Antibody replacements at the surface of a DUF2635 protein

The starting design is an antibody Fv modelled against a bacterial DUF2635 domain-containing protein. It sits over a target helix and the loops and strands beside it, with both chains making contact.

The target sequence is: MEKPKVPTFTIKPRAGIAVKDPETLEPLKKTGESKPRNTYWLRRVSDGDCTVVEPSTKQTTIKKEAKS

The starting design is: VH: EVQLVQSGAEVKKPGSSVKVSCKASGGSIKYASLSWVRQAPGQGLEWMGVIRRIYDSTNYAQKFQGRVTITADESTSTAYMELSSLRSEDTAVYYCARIGRGKLIFDYWGQGTLVTVSS VL: NFMLTQPHSVSESPGKTVTISCTRSSGFGSFDELQWYQQRPGSAPTTVIYENSKRASGVPDRFSGSIDSSSNSASLTISGLKTEDEADYYCQSFDINTQRYVFGGGTKLTVL

The two are predicted to dock like this:
């Protein structure tokens, strides 16, 4: 475990594919959800099971940009 | 044991296309990813693109986007790389390499195919 | 996306230790995996180190790999250099955001 908090990213499953989270045992939402950037999810992306939608950021950044 | 056997050397004119094959023997490419990596004379390894066989999805290096097409035929366990609009700078040895499912390493390499582009 | 930068060449005497660096332009994180390949003239590359520090089958234990977060670099270290170690060495990683593979520019090792 790295000393800082593990960063996250937003990933979604490939269309038509169910990808389960090994901790929750639930399939990823088709629209994507935030997951830790760890070895497991890295390999789902490298295999093509998932794609990165957008780097995980706090909603605050999005609100600031939308307001301007 | 998996072996990757590539098609033979080719000599091409500028402006033409080349299609190099890479046949897996001793195993299947059904669940693997296949990459193409080239090396110009005296230069380093340059990644060109990958096909993820389970989905037939591709990703290409930005430099080759629009000129390279990577395909595969599971029935013959063969992957192909086609590079169009050839220039003298495309003279290189072209390697195919396998990435096993759930891995990030090129664990098997073909012997390489020399493509020479000369006028 | 990121780049992997290696010194163009390094040299050292037989029996000594050499370190080949690989610097990632965005630095290394906890999930990054770096591979090292050896390539002799006229041959395809072969794996030396995978997953940062694991030796491939048949690779002598005088080859080791490590990550140094403070310098944003990875290292391939070869101790007890032999003339047979003379080759080109490449680092390689994966860019999760673009689903693309990245090679370093390569390092020519000369054993004098």
């Amino acid at each position: 475990m790295e000393k800082p908090k593990v960063p996250t990213f937003t990933i979604k499953p490939r269309a038509g594919i169910a990808v389960k989270d090994p901790e929750t045992l639930e399939p990823l939402k088709k629209t994507g959800e935030s997951k830790p950037r760890n070895t497991y999810w890295l390999r789902r992306v490298s295999d093509g099971d998932c794609t990165v939608v957008e780097p995980s950021t706090k909603q605050t950044t999005i609100k600031k940009e939308a307001k301007s | 044991e998996v072996q990757l056997v590539q098609s033979g050397a080719e000599v091409k004119k500028p402006g033409s296309s080349v299609k190099v094959s890479c046949k897996a023997s001793g195993g299947s490419i059904k669940y693997a990813s296949l990459s193409w990596v080239r090396q110009a004379p005296g230069q380093g390894l340059e990644w060109m693109g990958v096909i993820r066989r389970i989905y037939d999805s591709t990703n290409y290096a930005q430099k080759f986007q629009g000129r390279v097409t990577i395909t595969a035929d599971e029935s013959t366990s063969t992957a192909y790389m086609e590079l169009s609009s050839l220039r003298s700078e495309d003279t290189a040895v072209y390697y195919c390499a396998r990435i096993g499912r759930g891995k990030l390493i090129f664990d098997y390499w073909g012997q390489g195919t020399l493509v020479t582009v000369s006028s | 996306n990121f780049m992997l930068t290696q010194p163009h060449s390094v040299s050292e005497s037989p029996g000594k230790t050499v370190t080949i660096s690989c610097t990632r332009s965005s630095g290394f994180g906890s999930f990054d995996e770096l591979q090292w390949y050896q390539q002799r003239p006229g041959s395809a590359p072969t794996t030396v180190i995978y997953e940062n520090s694991k030796r491939a089958s048949g690779v002598p234990d005088r080859f080791s790999g490590s990550i140094d977060s403070s310098s944003n670099s990875a290292s391939l270290t070869i101790s007890g250099l032999k003339t047979e170690d003379e080759a080109d060495y490449y680092c390689q990683s994966f860019d999760i955001n673009t689903q693309r593979y990245v090679f370093g520019g390569g390092t020519k090792l000369t054993v004098l």

Numbering runs sequentially along each chain and follows no antibody scheme. Light-chain CDR-L3 lies against target F9, L42, V45 and S46, while light-chain E33 and E51 form salt bridges with target R43. Heavy-chain CDR-H2 and CDR-H3 cover the end of the helix and the following loop, through target D49. Every structure and every change in binding described here comes from computation, with nothing measured. Each candidate is compared with the parent sequence, meaning the best design so far.

Light-chain F31G removes a CDR-L1 ring that grazes target R37, N38 and L42. In which direction does it shift affinity? Downward; affinity likely drops, and the parent sequence stays. The candidate cannot be placed reliably on the target, so its contacts offer no explanation.

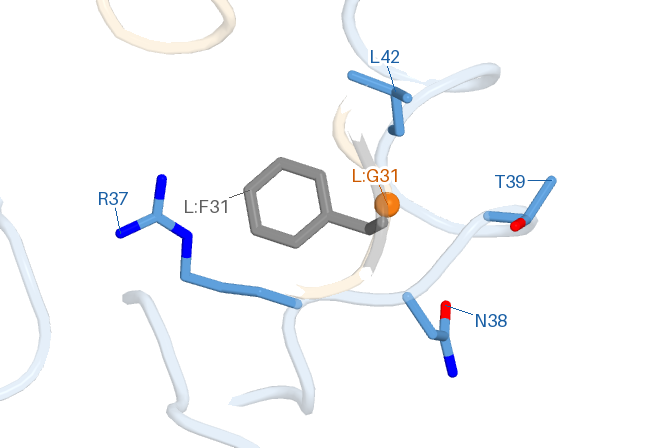
Light-chain F31G, with the old side chain in gray, the new residue in orange and target R37, N38, T39 and L42 in blue. Here and below, any dashes link polar atoms that lie close in one sampled model; the description keeps to bonds found in a majority of the models.

Heavy-chain L104Q puts a polar amide in CDR-H3, where leucine rests against target L42. Would you expect it to destabilise the complex? Yes, the complex is likely destabilised. No dependable binding arrangement emerges, but glutamine may be a poor substitute for leucine's shape and nonpolar surface against the helix.

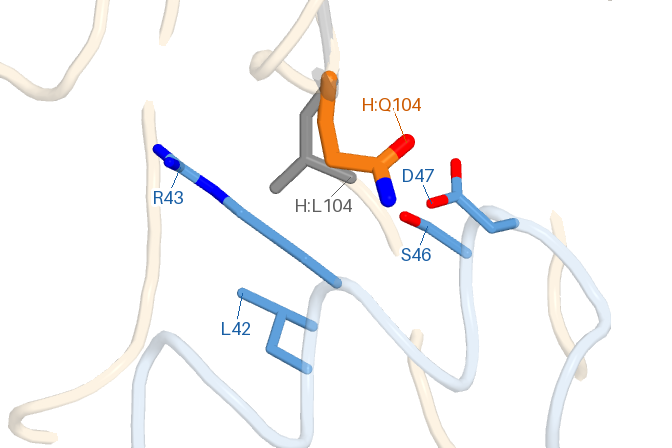
Heavy-chain L104Q beside target L42, R43, S46 and D47.

Heavy-chain Y55E replaces a CDR-H2 tyrosine that lies against target R14, I17, G48 and D49 and hydrogen bonds to D49. How well does this candidate bind? Probably less well than before, and its position on the target is uncertain. Glutamate lacks the broad ring and would bring a negative charge near target D49, either of which could account for the loss.

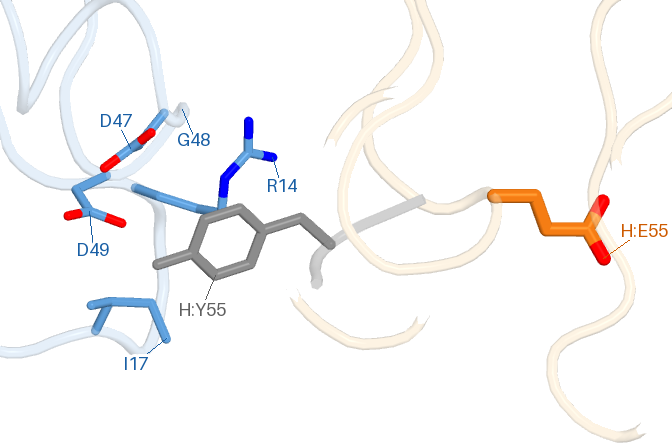
Heavy-chain Y55E with target R14, I17, D47, G48 and D49.

Light-chain N97Y enlarges a CDR-L3 residue that only just reaches target V52. Which way do you predict affinity moves? Upward; affinity likely rises, and this candidate becomes the parent sequence. The tyrosine settles against target V52, probably covering that nonpolar strand residue better than a small amide can. Next door, light-chain I96 gains contact with target R37 and loses it with V45, while heavy-chain R52 no longer leans on target D47.

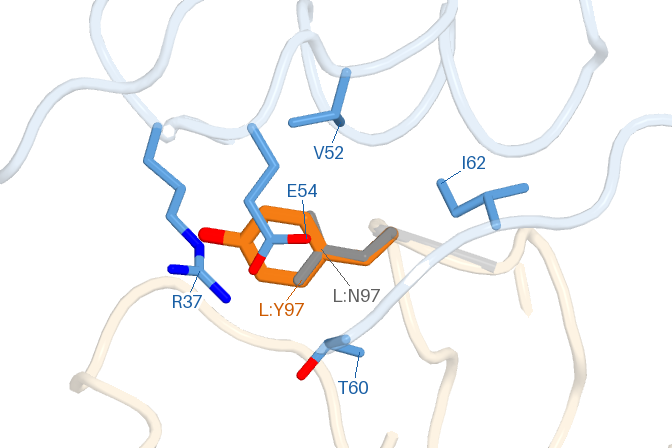
Light-chain N97Y with target R37, V52, E54, T60 and I62.

Light-chain S26D adds a negative charge in CDR-L1, at a serine with no lasting target contact. Is the complex destabilised? Likely so, and the serine is kept. The model gives no trustworthy placement for this candidate, and the contacts leave the result unexplained.

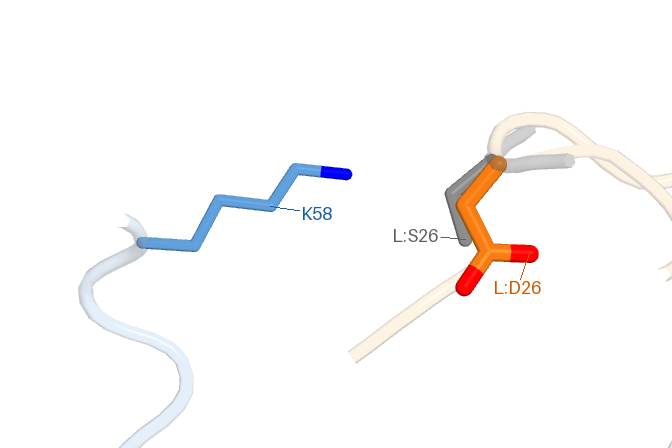
Light-chain S26D shown with target K58.

Light-chain I96V trims a carbon from a CDR-L3 side chain that now touches target F9, R37 and V52. How well does the antibody bind afterwards? Probably better than before, so the replacement is carried forward. Valine keeps the contacts with target F9 and V52 and gives up the one with R37, while heavy-chain R101 gains a salt bridge to target D47. The smaller side chain may let the whole antibody seat more comfortably while still covering the hydrophobic patch.

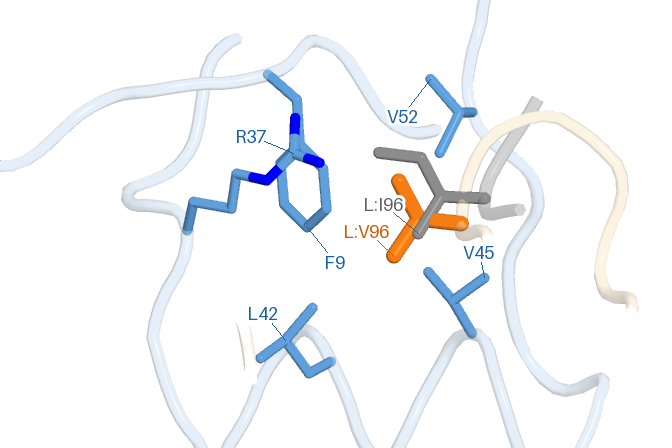
Light-chain I96V among target F9, R37, L42, V45 and V52.

Heavy-chain R101Y replaces the CDR-H3 arginine that lies along target D47 and forms salt bridges with both D47 and D49. In which direction does affinity shift? Downward, by prediction, so the arginine stays. Tyrosine merely brushes target R43, and the surrounding contacts rearrange. The backbones of heavy-chain G100 and K103 gain hydrogen bonds to target R43, but heavy-chain G102 loses its bond to target D47 and light-chain E33 loses its salt bridge to target R43. The lost charge pairing probably outweighs the gains.

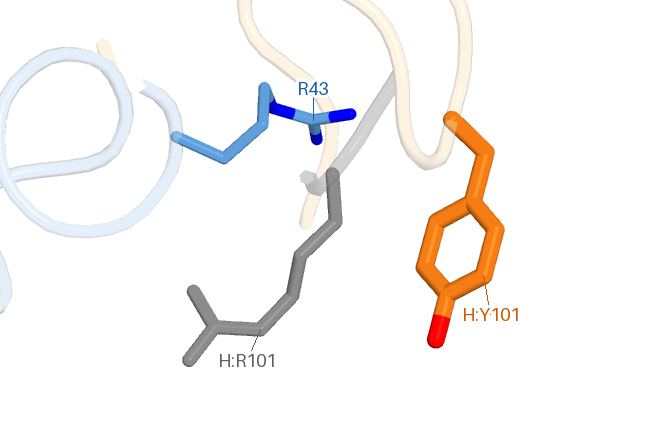
Heavy-chain R101Y beside target R43.

Heavy-chain G102Q adds a side chain to a CDR-H3 glycine whose backbone hydrogen bonds to target R43 and D47. Would you expect a less stable complex? Yes, it is likely much less stable. The candidate has no convincing bound position. Glycine probably lets the loop approach the helix closely, or bend in a way that other residues resist.

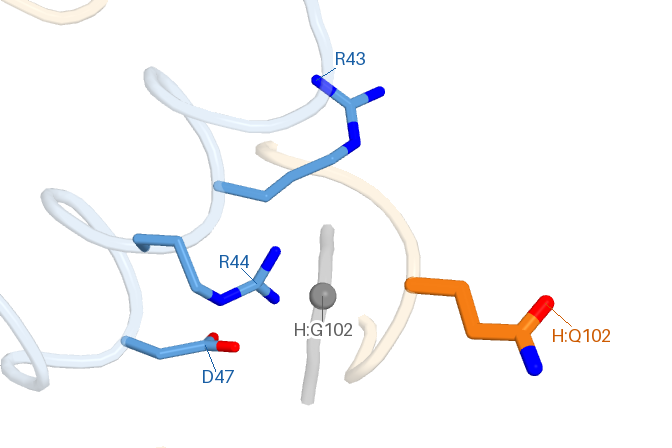
Heavy-chain G102Q with target R43, R44 and D47.

Heavy-chain L104I exchanges leucine, which in this parent sequence rests on target S46, for its isomer. How well does the candidate bind? Probably far less well than before, with no reliable fit to inspect. Both residues are hydrophobic and of equal size, so shape is the likely issue: isoleucine branches next to the backbone and may crowd the loop.

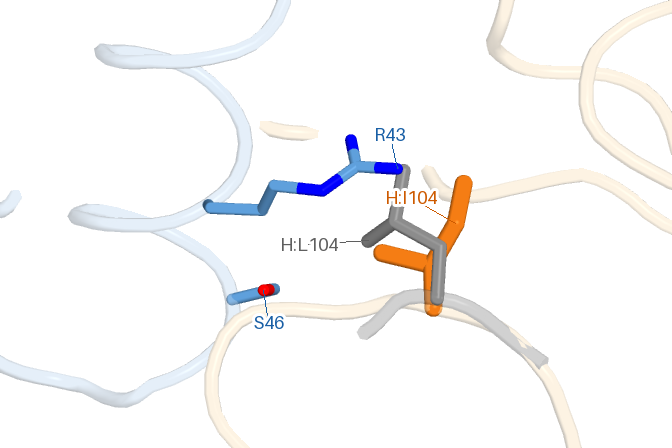
Heavy-chain L104I beside target R43 and S46.

Heavy-chain Y55A removes the ring that spans target R14, I17, G48 and D49, along with the hydrogen bond to D49. Which way does affinity go? Downward; it likely drops, and tyrosine is retained. Alanine reaches only target G48, and heavy-chain R101 loses its close packing with target D47. Since no charge is introduced, the result suggests that the tyrosine's own contacts matter.

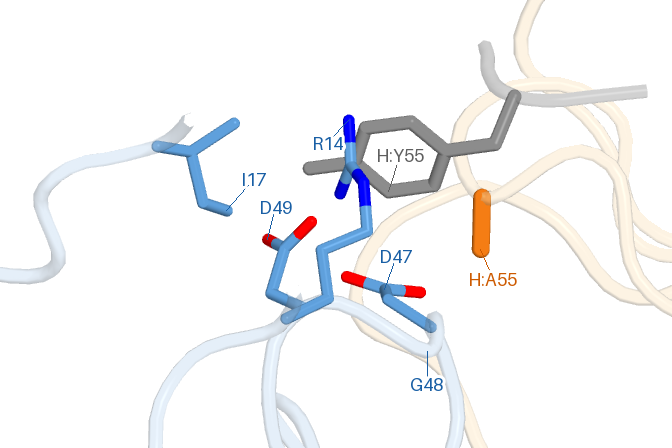
Heavy-chain Y55A with target R14, I17, D47, G48 and D49.

Heavy-chain G102Y places an aromatic ring where the glycine backbone bonds to target R43 and D47. Does this destabilise the complex? Yes, the predicted loss is large, and the model cannot settle on how the antibody sits. Tyrosine and glutamine differ chemically yet fare alike, which points to a need for glycine's small size or backbone freedom.

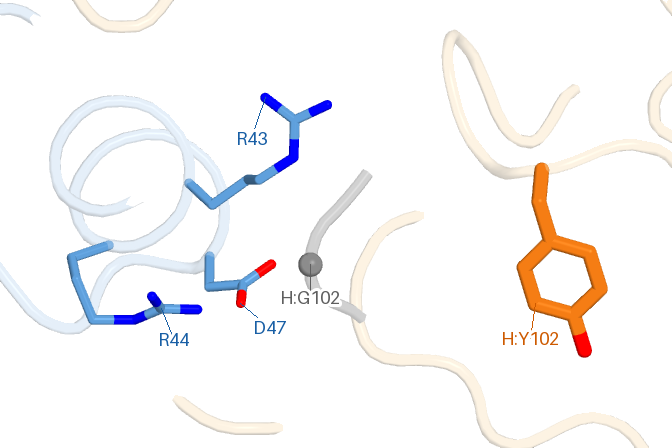
Heavy-chain G102Y with target R43, R44 and D47.

Heavy-chain L104F puts a larger, flat side chain in place of the leucine touching target S46. How well does this version bind? Probably much less well than the parent sequence, which is kept. Its placement is unresolved, though the ring may be too bulky. Taken with glutamine and isoleucine, it suggests that this position depends on leucine's particular shape.

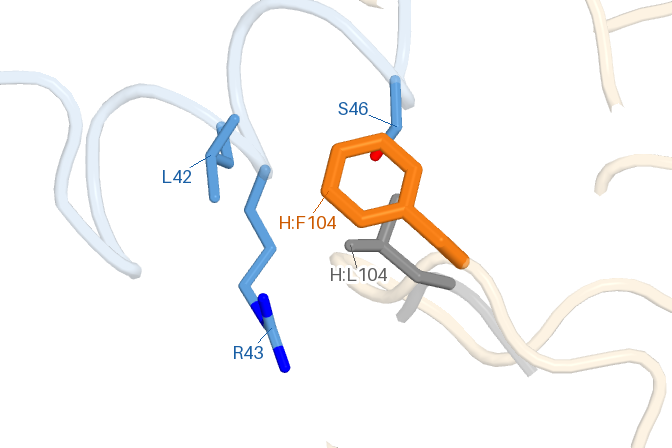
Heavy-chain L104F beside target L42, R43 and S46.

Heavy-chain S33K puts a long, positive side chain in CDR-H1, where serine makes only glancing contact with target S46. What shift in affinity do you predict? Upward; affinity likely rises, and this is the new parent sequence. Lysine hydrogen bonds to target S46 and lies against D47, forming a salt bridge with it. Heavy-chain R101 gives up its contacts with target D47, heavy-chain R52 regains its own, and heavy-chain Y55 loses its packing against target D49 while keeping the hydrogen bond. Lysine's reach and charge appear to suit the acidic end of the helix.

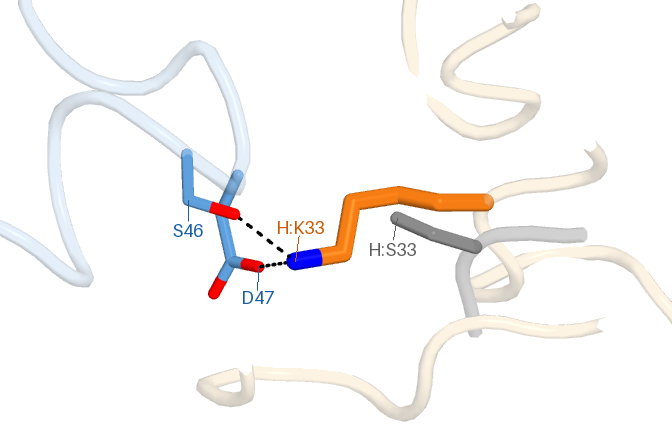
Heavy-chain S33K beside target S46 and D47.

Heavy-chain Y55L substitutes a branched hydrophobic side chain for the tyrosine that covers target R14, I17 and G48 and bonds to D49. Would you expect this to destabilise the complex? Yes, likely by a wide margin, so the parent sequence stands. No credible bound structure is obtained. Like glutamate and alanine, leucine cannot supply a flat ring together with a hydroxyl, which is probably what this site favors.

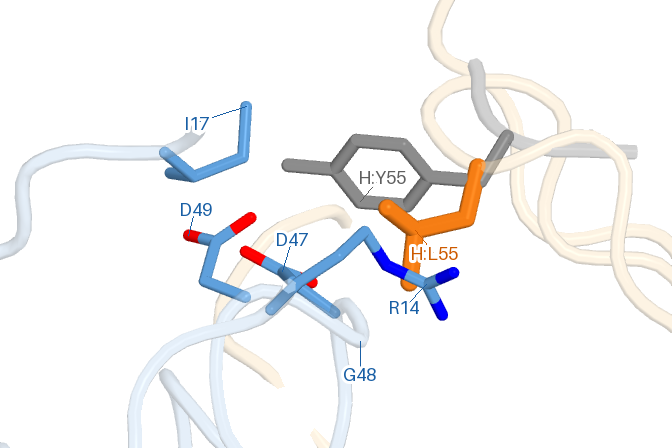
Heavy-chain Y55L with target R14, I17, D47, G48 and D49.

Light-chain F31G removes the CDR-L1 ring from the current parent sequence, where it has no consistent target contact. How well does the candidate bind? Probably better than before, and the replacement is kept. Glycine skims target R37, N38, T39 and L42, while neighbouring light-chain S30 now rests on target P7 and forms hydrogen bonds with target R37. Hydrogen bonds are lost between heavy-chain G102 and target R43, heavy-chain K103 and target S46, and light-chain Q99 and target V45.

Removing the ring may let CDR-L1 move closer to the target. The same replacement is predicted to weaken the starting design, so the benefit seems to depend on the replacements made in between, though no candidate shows which of them matters.

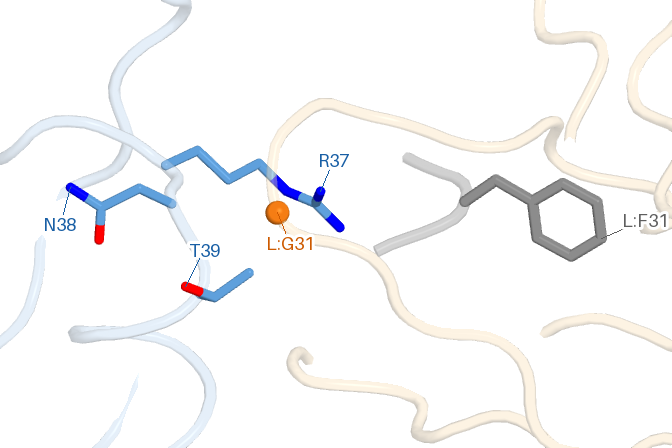
Light-chain F31G beside target R37, N38 and T39.

The best design overall combines heavy-chain S33K with light-chain F31G+I96V+N97Y. It is predicted to bind far better than the starting design, and its interface is modelled with confidence.

Its sequence is: VH: EVQLVQSGAEVKKPGSSVKVSCKASGGSIKYAKLSWVRQAPGQGLEWMGVIRRIYDSTNYAQKFQGRVTITADESTSTAYMELSSLRSEDTAVYYCARIGRGKLIFDYWGQGTLVTVSS VL: NFMLTQPHSVSESPGKTVTISCTRSSGFGSGDELQWYQQRPGSAPTTVIYENSKRASGVPDRFSGSIDSSSNSASLTISGLKTEDEADYYCQSFDVYTQRYVFGGGTKLTVL

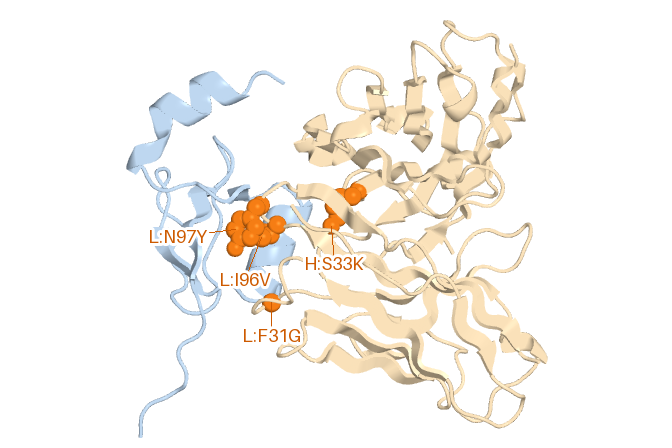
The whole final complex, with the target in pale blue, the binder in pale orange and the side chains that differ from the start as orange spheres.

At the acidic end of the target helix, the predictions favor positive side chains and hydrogen bond donors. Heavy-chain K33 and R52 engage target S46 and D47. Arginine is also preferred to tyrosine at heavy-chain position 101, although it is not among the final design's main contacts. Beside the helix, heavy-chain Y55 supplies a ring for target R14, I17 and G48 and a hydrogen bond for D49. The target's basic residues take the opposite charge, with light-chain E33 and E51 pairing with target R43 and light-chain D32 with target R37.

On the hydrophobic patch of target F9, L42, V45 and V52, the predictions favor a compact valine at light-chain position 96 and a tyrosine at position 97. Against the helix itself, they favor glycine at heavy-chain position 102 and leucine at position 104. Glycine at light-chain position 31 is favored in the improved background but not in the starting one. The changes they advise against are adding a bulky side chain at heavy-chain G102, reshaping heavy-chain L104, removing the ring of heavy-chain Y55 and placing aspartate at light-chain S26.